# A nanobody interface on a DUF2203 protein

The target was a DUF2203 family protein from Actinomycetota, possibly a single domain of it. The site of interest combined a helical stretch with nearby loops and carried both charged and aromatic side chains.

Target sequence: MDSDPVDRYFSVEQARAALPDIVEQAERLIDLRWRLADAQFDLQHAEAPDSSVPEAKALEARVHDIVEGFTQQGLQVKGVAPLLLDFPAQVEGREGLLCWLEREPDLAYWHPVELGFMGRRPIPD

Starting nanobody (VHH): EVQLVESGGGVVQPGGSLRLSCVASRIDIKNGRMAWYRQTPGNQRDWLATIKYRDRKNYADSVKGRFTVSRDNAKNTVYLQMNSLRPEDTALYYCRDYREDYWGQGTLVTVSS

Predicted structure:
């Protein structure tokens, strides 16, 4: 996935400017993810006799829509539990990804495309 | 290790009310799925009420409208408010945490005239 086609590149400044809106969308996704997990659990257990397959499917669709929205903005979604978002960028003269893991307070890390998340290092500022 | 301690049981007349408490330690109850069950001798534990993400709630038909589950995150405590109690509500009451699949020791409720 780190080698997916890139629709656009972000500067560090552009990515940081976009982050507040991205975080708002991420918080909606995280809420929906919890609600979906409960809906799926309820369908598998007798503790919620009024649970419904249409409700669970609607929650799945909403999660999918937000993920698709990230992709349409040029981000790469590397996971949803926890949520891991990558901004394609040129860093130190090479292909990289500015990365944000849910609950991080800002966009502080990047990695070369070939190293993946485990190769994270601070953004050179 | 996780511990759940139920309290608030006692003897009450039919039509009376009790509030049970379940104090959790070594686990944060916020947003977690937790439930109340009850058991009479010789029978399996019956599910009564569940509290889950953002305090959404489910109830067994036998207690719906009479029992209310809630929690106080600051006290790390789950409650079961029991109103309009009937003799058939006499049982040992347990709380359950689903993340670690742990149970408390139970608190006895007796409904008798």

All structures and outcomes here came from computational structure prediction, and none was tested by experiment. Residues are numbered sequentially along each chain, not by an antibody scheme. Each candidate was made from the best design so far and compared with it, and only improvements were carried forward. The starting nanobody could not be placed on the target with confidence.

## The binder's three CDR loops

The first candidate, Y53I+Y98M, had lower predicted affinity than the start. It replaced tyrosines in CDR2 and CDR3 with nonaromatic, hydrophobic side chains. Neither design had a reliable pose, so no contact could explain the decline.

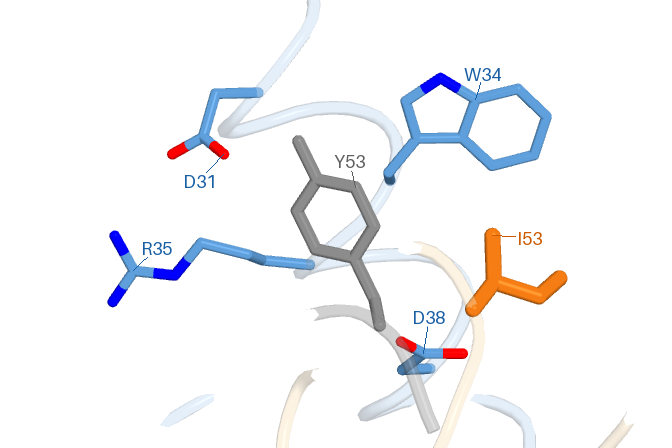
Y53I is shown near target Asp31, Trp34, Arg35 and Asp38, with the old side chain gray, the new one orange and target residues blue. Each close-up shows one of several predicted models, with close polar atoms joined by dashes; the discussion ignores those that don't recur across predictions.

Y53W alone gave a poorer predicted binder. Tryptophan kept this CDR2 position aromatic but enlarged the ring system and removed the hydroxyl. The binding mode remained uncertain.

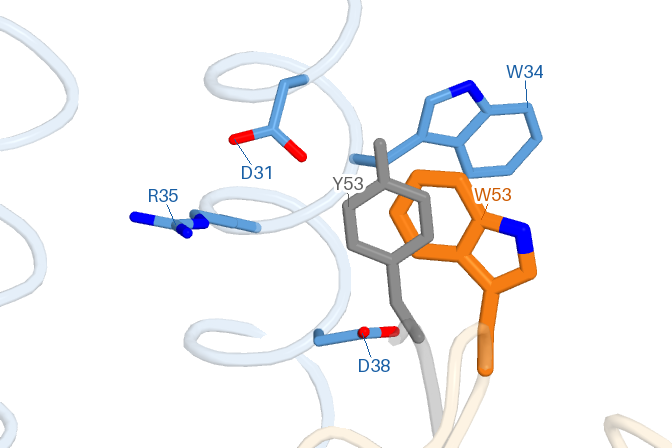
Y53W is shown with target Asp31, Trp34, Arg35 and Asp38.

With N31Y, predicted affinity was lower. A small amide in CDR1 became a bulky phenol, offering more surface for packing, yet the nanobody still found no clear placement.

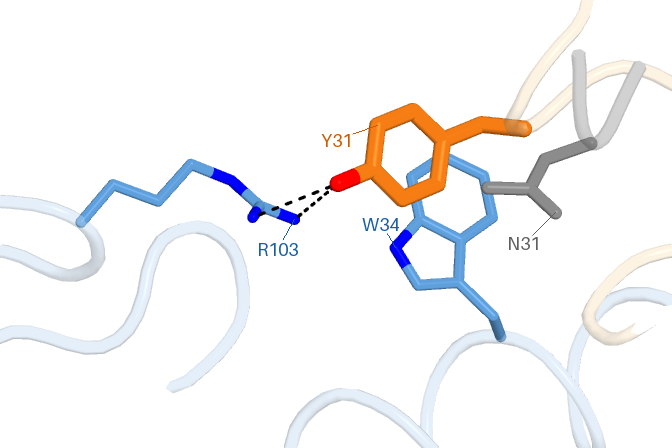
N31Y is shown with target Trp34 and Arg103.

R33L+R54F was a poorer predicted binder than the start. Arginines in CDR1 and CDR2 both became hydrophobic. Losing positive charge may have been unfavorable against an acidic target, though there was no dependable structure to support that inference.

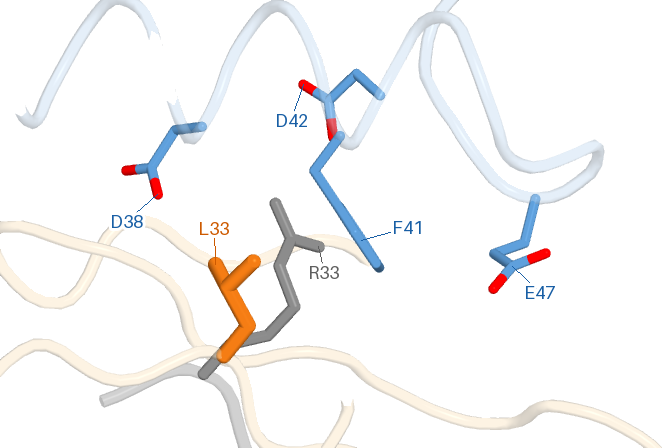
R33L is shown with target Asp38, Phe41, Asp42 and Glu47.

R33K+R96H lowered predicted affinity. Lysine preserved the charge in CDR1, whereas histidine put a shorter, mostly neutral side chain in CDR3. With the pose unresolved, the cause stayed open.

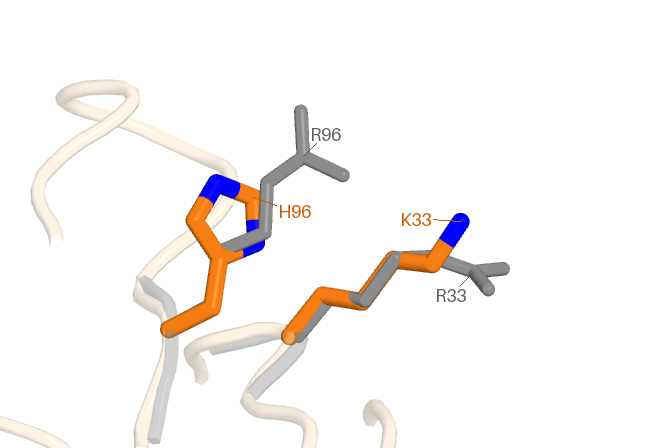
R33K+R96H is shown with the old binder laid onto the new pose and no target residue near enough to draw.

K52L made a poorer predicted binder. It exchanged a flexible, positive side chain in CDR2 for a branched hydrocarbon, again without trustworthy contacts to interpret. The start remained the best design so far.

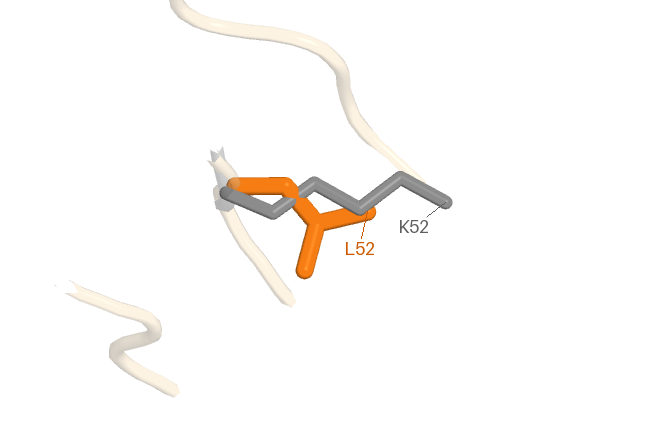
K52L is shown with the old binder laid onto the new pose and no target residue within drawing range.

For K30S+Y98S, predicted affinity was much higher, and both mutations were carried forward. The nanobody now took a defined pose, in which its CDR3 Ser98 lay against target Phe41 and hydrogen-bonded to target Glu47. Binder Ser30, in CDR1, made no consistent contact. A small hydroxyl-bearing residue may have fitted where tyrosine was too bulky, but the mutations came together and neither could be credited alone.

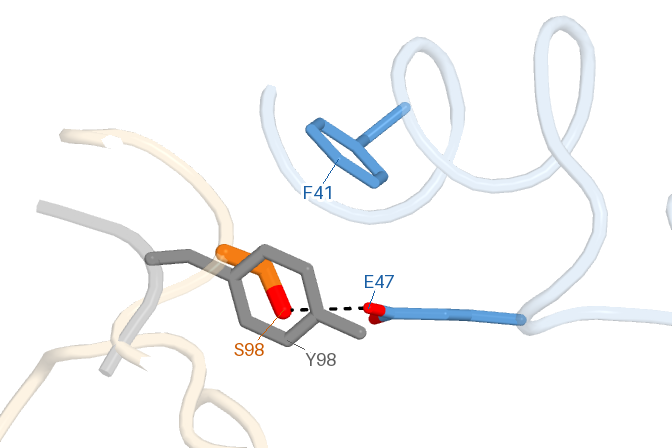
Y98S is shown with target Phe41 and Glu47.

## The face of the target helix

Y53L+N58S was a much poorer predicted binder than the new best design. In CDR2, binder Tyr53 had rested against target Asp31, Trp34 and Arg35, hydrogen-bonding to Asp31 and, through its backbone, to Asp38. Binder Asn58 had hydrogen-bonded to target Asp42 and the backbone of Glu47. Leucine lacked the ring and hydroxyl, and serine had a shorter reach than asparagine. Either change could have contributed to the loss of a reliable pose.

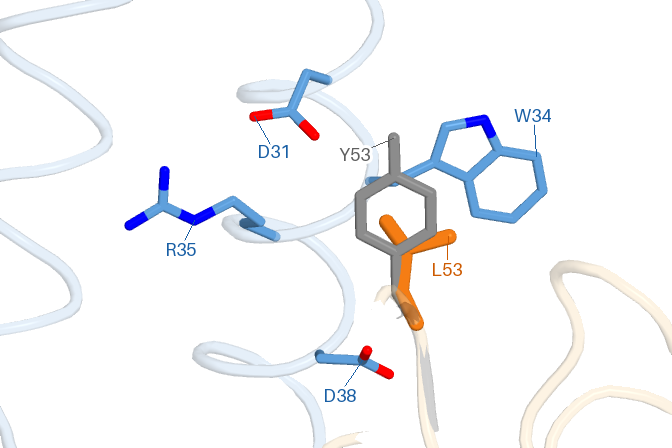
Y53L is shown with the variant laid onto the earlier pose, beside target Asp31, Trp34, Arg35 and Asp38.

Predicted affinity was lower for Y53F+R99M. Binder Phe53 held none of the tyrosine's contacts steadily, despite lacking only its hydroxyl. In CDR3, Arg99 had formed a salt bridge with target Asp38, hydrogen-bonded to the backbone of Ala37, and touched Ala37 and Phe41. Methionine retained only the contact with target Phe41, which binder Ser98 no longer packed against. Both mutations removed polar interactions, so they may have shared the cost.

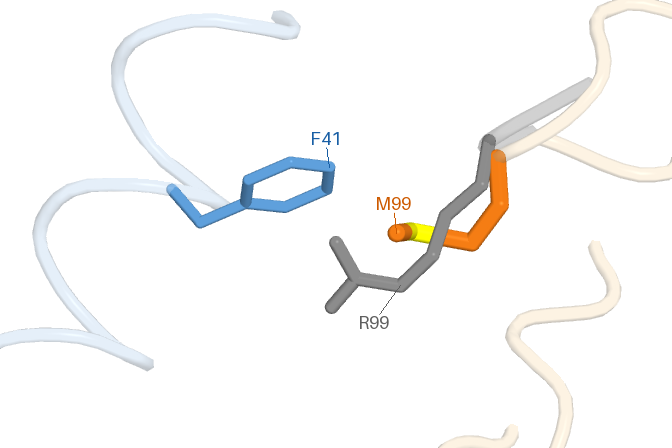
R99M is shown near target Phe41, with the old binder laid onto the new pose.

R33M+R56Y gave far lower predicted affinity, and the placement became uncertain. Binder Arg33 had formed salt bridges with target Asp38, Asp42 and Glu47 while leaning on Phe41. Methionine could mimic arginine's hydrocarbon stem but not its charged head. Binder Arg56, in CDR2, had sat near the like charge of target Arg35, and any relief from removing that repulsion was apparently outweighed.

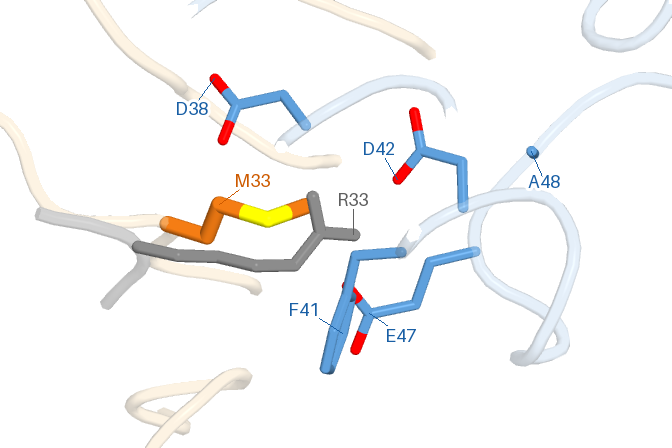
R33M is shown with target Asp38, Phe41, Asp42, Glu47 and Ala48.

On its own, R99I produced a poorer predicted binder. Isoleucine touched target Phe41 but gave up arginine's interactions with Ala37 and Asp38. The effects spread: the salt bridge to target Asp38 passed from binder Arg33 to Lys52, Arg33 gained packing against target Asp42, and binder Tyr53 lost its packing against target Asp31 and Trp34. A short, branched side chain seemed to cover too little of the helix to make up for the lost polar contacts.

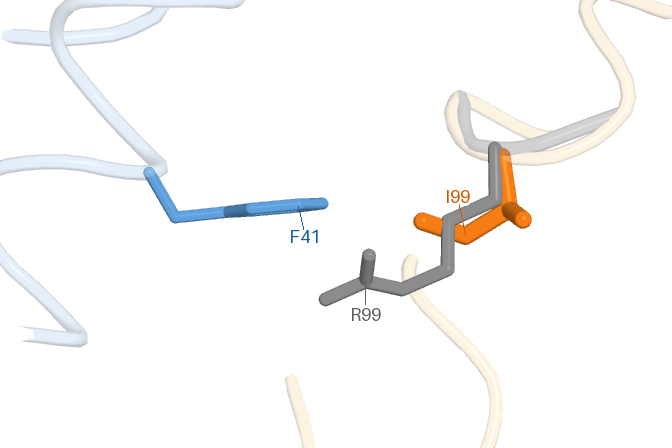
R99I is shown near target Phe41, with the old binder laid onto the new pose.

The CDR2 pair K52R+N58M had lower predicted affinity. Binder Lys52 had lain against target Asp38 and formed a salt bridge with Asp42, which binder Asn58 also contacted. Arginine kept the charge but was bulkier, and methionine could not reproduce the amide's hydrogen bonds. The candidate had no dependable pose to show which change mattered.

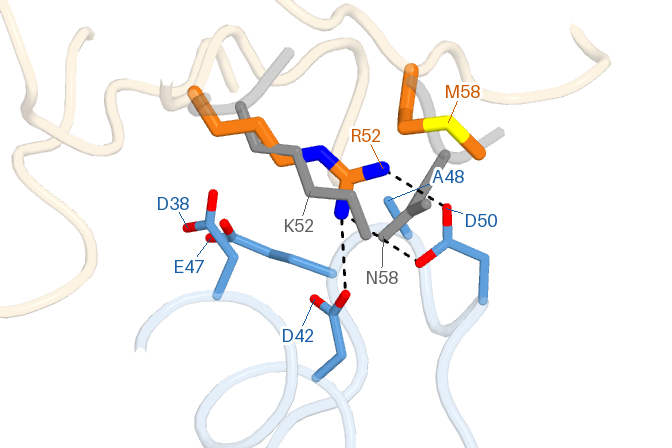
K52R+N58M is shown with target Asp38, Asp42, Glu47, Ala48 and Asp50.

Y53T left predicted affinity much lower and the binding mode unresolved. Threonine retained a hydroxyl but held it close to the backbone, with no ring to spread across target Asp31, Trp34 and Arg35. This single mutation suggested that a hydroxyl was insufficient without tyrosine's reach and flat surface.

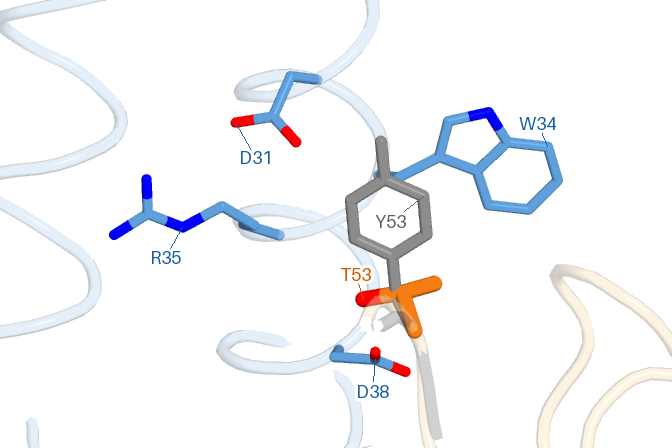
Y53T is shown with the variant laid onto the earlier pose, beside target Asp31, Trp34, Arg35 and Asp38.

## The target loop from Glu47 to Asp50

N58F+E100N was a better predicted binder and became the best design so far. Binder position 58 traded its hydrogen bonds to target Asp42 and Glu47 for packing against Ala48 and Asp50. Other binder residues also engaged this loop: Arg33 gained a hydrogen bond to the backbone of target Glu47, Lys52 gained one to the backbone of target Ala48, and Thr50 packed against that alanine. Binder Trp47 lost its contact with target Pro49, and binder Arg56 was no longer close to target Arg35.

Position 100, in CDR3, made no lasting contact before or after. The new loop packing was a plausible reason for the gain, but removing a negative charge from a binder facing an acidic site could also have helped.

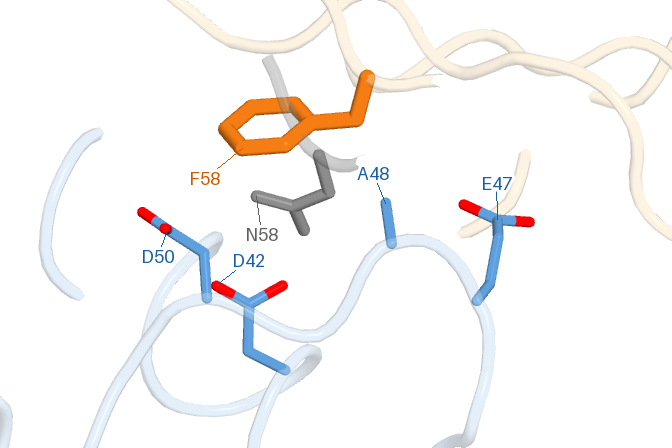
N58F is shown with target Asp42, Glu47, Ala48 and Asp50.

With R33L+R96Q, predicted affinity fell far below that of the best design so far. Both binder arginines had formed salt bridges with target Glu47, and Arg33 had also engaged that residue's backbone and target Asp38, Phe41 and Asp42. With neutral replacements, no clear pose remained. The clustered carboxylates probably needed positive partners, though the share of each arginine was not isolated.

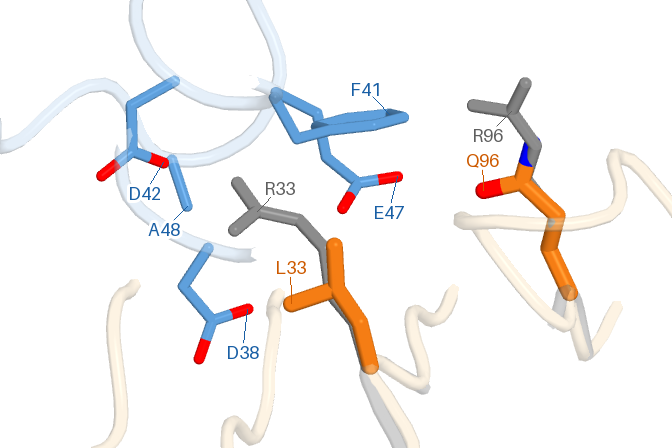
R33L+R96Q is shown with the variant laid onto the earlier pose, beside target Asp38, Phe41, Asp42, Glu47 and Ala48.

## CDR3 and the surface around target Phe41

R99F gave higher predicted affinity and was carried forward. In the preceding design, binder Arg99 had packed against target Trp34 and Ala37 and formed a salt bridge with Asp38. Phenylalanine surrendered the salt bridge but lay against Trp34, Ala37, Asp38 and Phe41 along the helix. Isoleucine and methionine, tried in an earlier background, had reached only Phe41. The benefit therefore seemed to come from a broad aromatic ring more than from hydrophobicity alone.

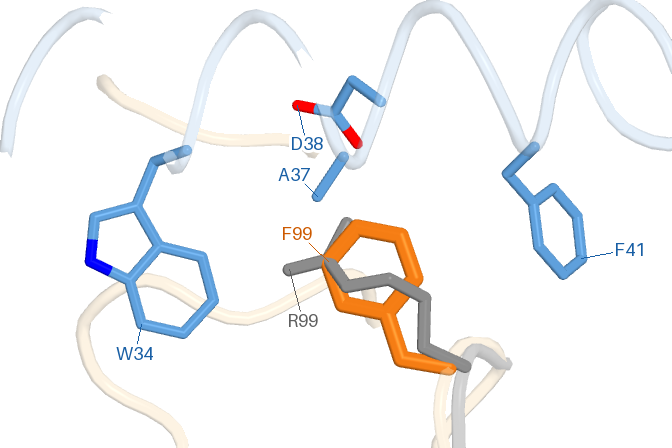
R99F is shown with target Trp34, Ala37, Asp38 and Phe41.

R96T+S98G was a far poorer predicted binder and could not be positioned reliably. Binder Arg96 had formed a salt bridge with target Glu47, while binder Ser98 had hydrogen-bonded to it and touched target Phe41. Threonine removed the charge, and glycine removed the hydroxyl and may have loosened CDR3. Weaker support for Glu47 was a likely explanation, although the two mutations could not be separated.

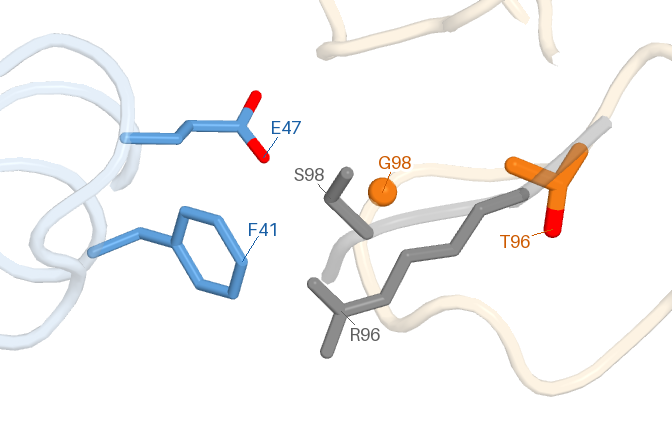
R96T+S98G is shown with target Phe41 and Glu47.

## The whole interface

The best design overall carried K30S+N58F+Y98S+R99F+E100N. Its predicted affinity was much higher than that of the start, and its interface was modelled with moderate confidence.

Final nanobody: EVQLVESGGGVVQPGGSLRLSCVASRIDISNGRMAWYRQTPGNQRDWLATIKYRDRKFYADSVKGRFTVSRDNAKNTVYLQMNSLRPEDTALYYCRDSFNDYWGQGTLVTVSS

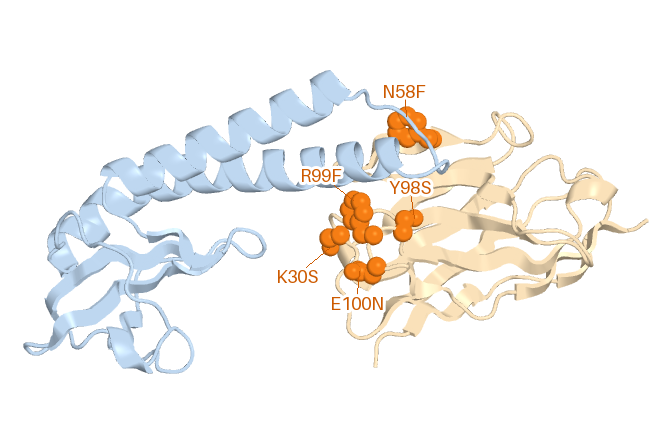
The final complex is shown with the target pale blue, the binder pale orange and the side chains that differ from the start as orange spheres.

The predictions favored positive side chains facing the target's carboxylates. Binder Arg33 was central, linking target Asp38, Asp42 and Glu47. Around it, binder Lys52 paired with target Asp42, and binder Arg96 with target Glu47. In CDR2, Arg54 paired with target Asp31, and Arg56 with target Asp38 and Asp50. Target Glu47 also accepted hydrogen bonds from the binder's framework Tyr37, Thr50 and Ser98, consistent with a preference for a small polar residue at position 98.

The predictions also favored aromatic rings around this charged center. Tyrosine at binder position 53 combined packing on the helix with a hydrogen bond to target Asp31. Phenylalanine at 99 covered the patch between target Trp34 and Phe41 and was the only gain traced to a single mutation. Phenylalanine at 58 met the target loop, though it arrived together with the neutral Asn100, just as Ser98 arrived with Ser30.

The changes to avoid, on these predictions, were replacing binder Tyr53 or Lys52, putting a nonaromatic hydrophobic residue at 99, and stripping target Glu47 of its polar partners. Every candidate that altered binder Arg33 or Arg96 also had lower predicted affinity, although each carried a second mutation. Added hydrophobic surface was favored only where its shape suited the target and the central salt bridges stayed in place.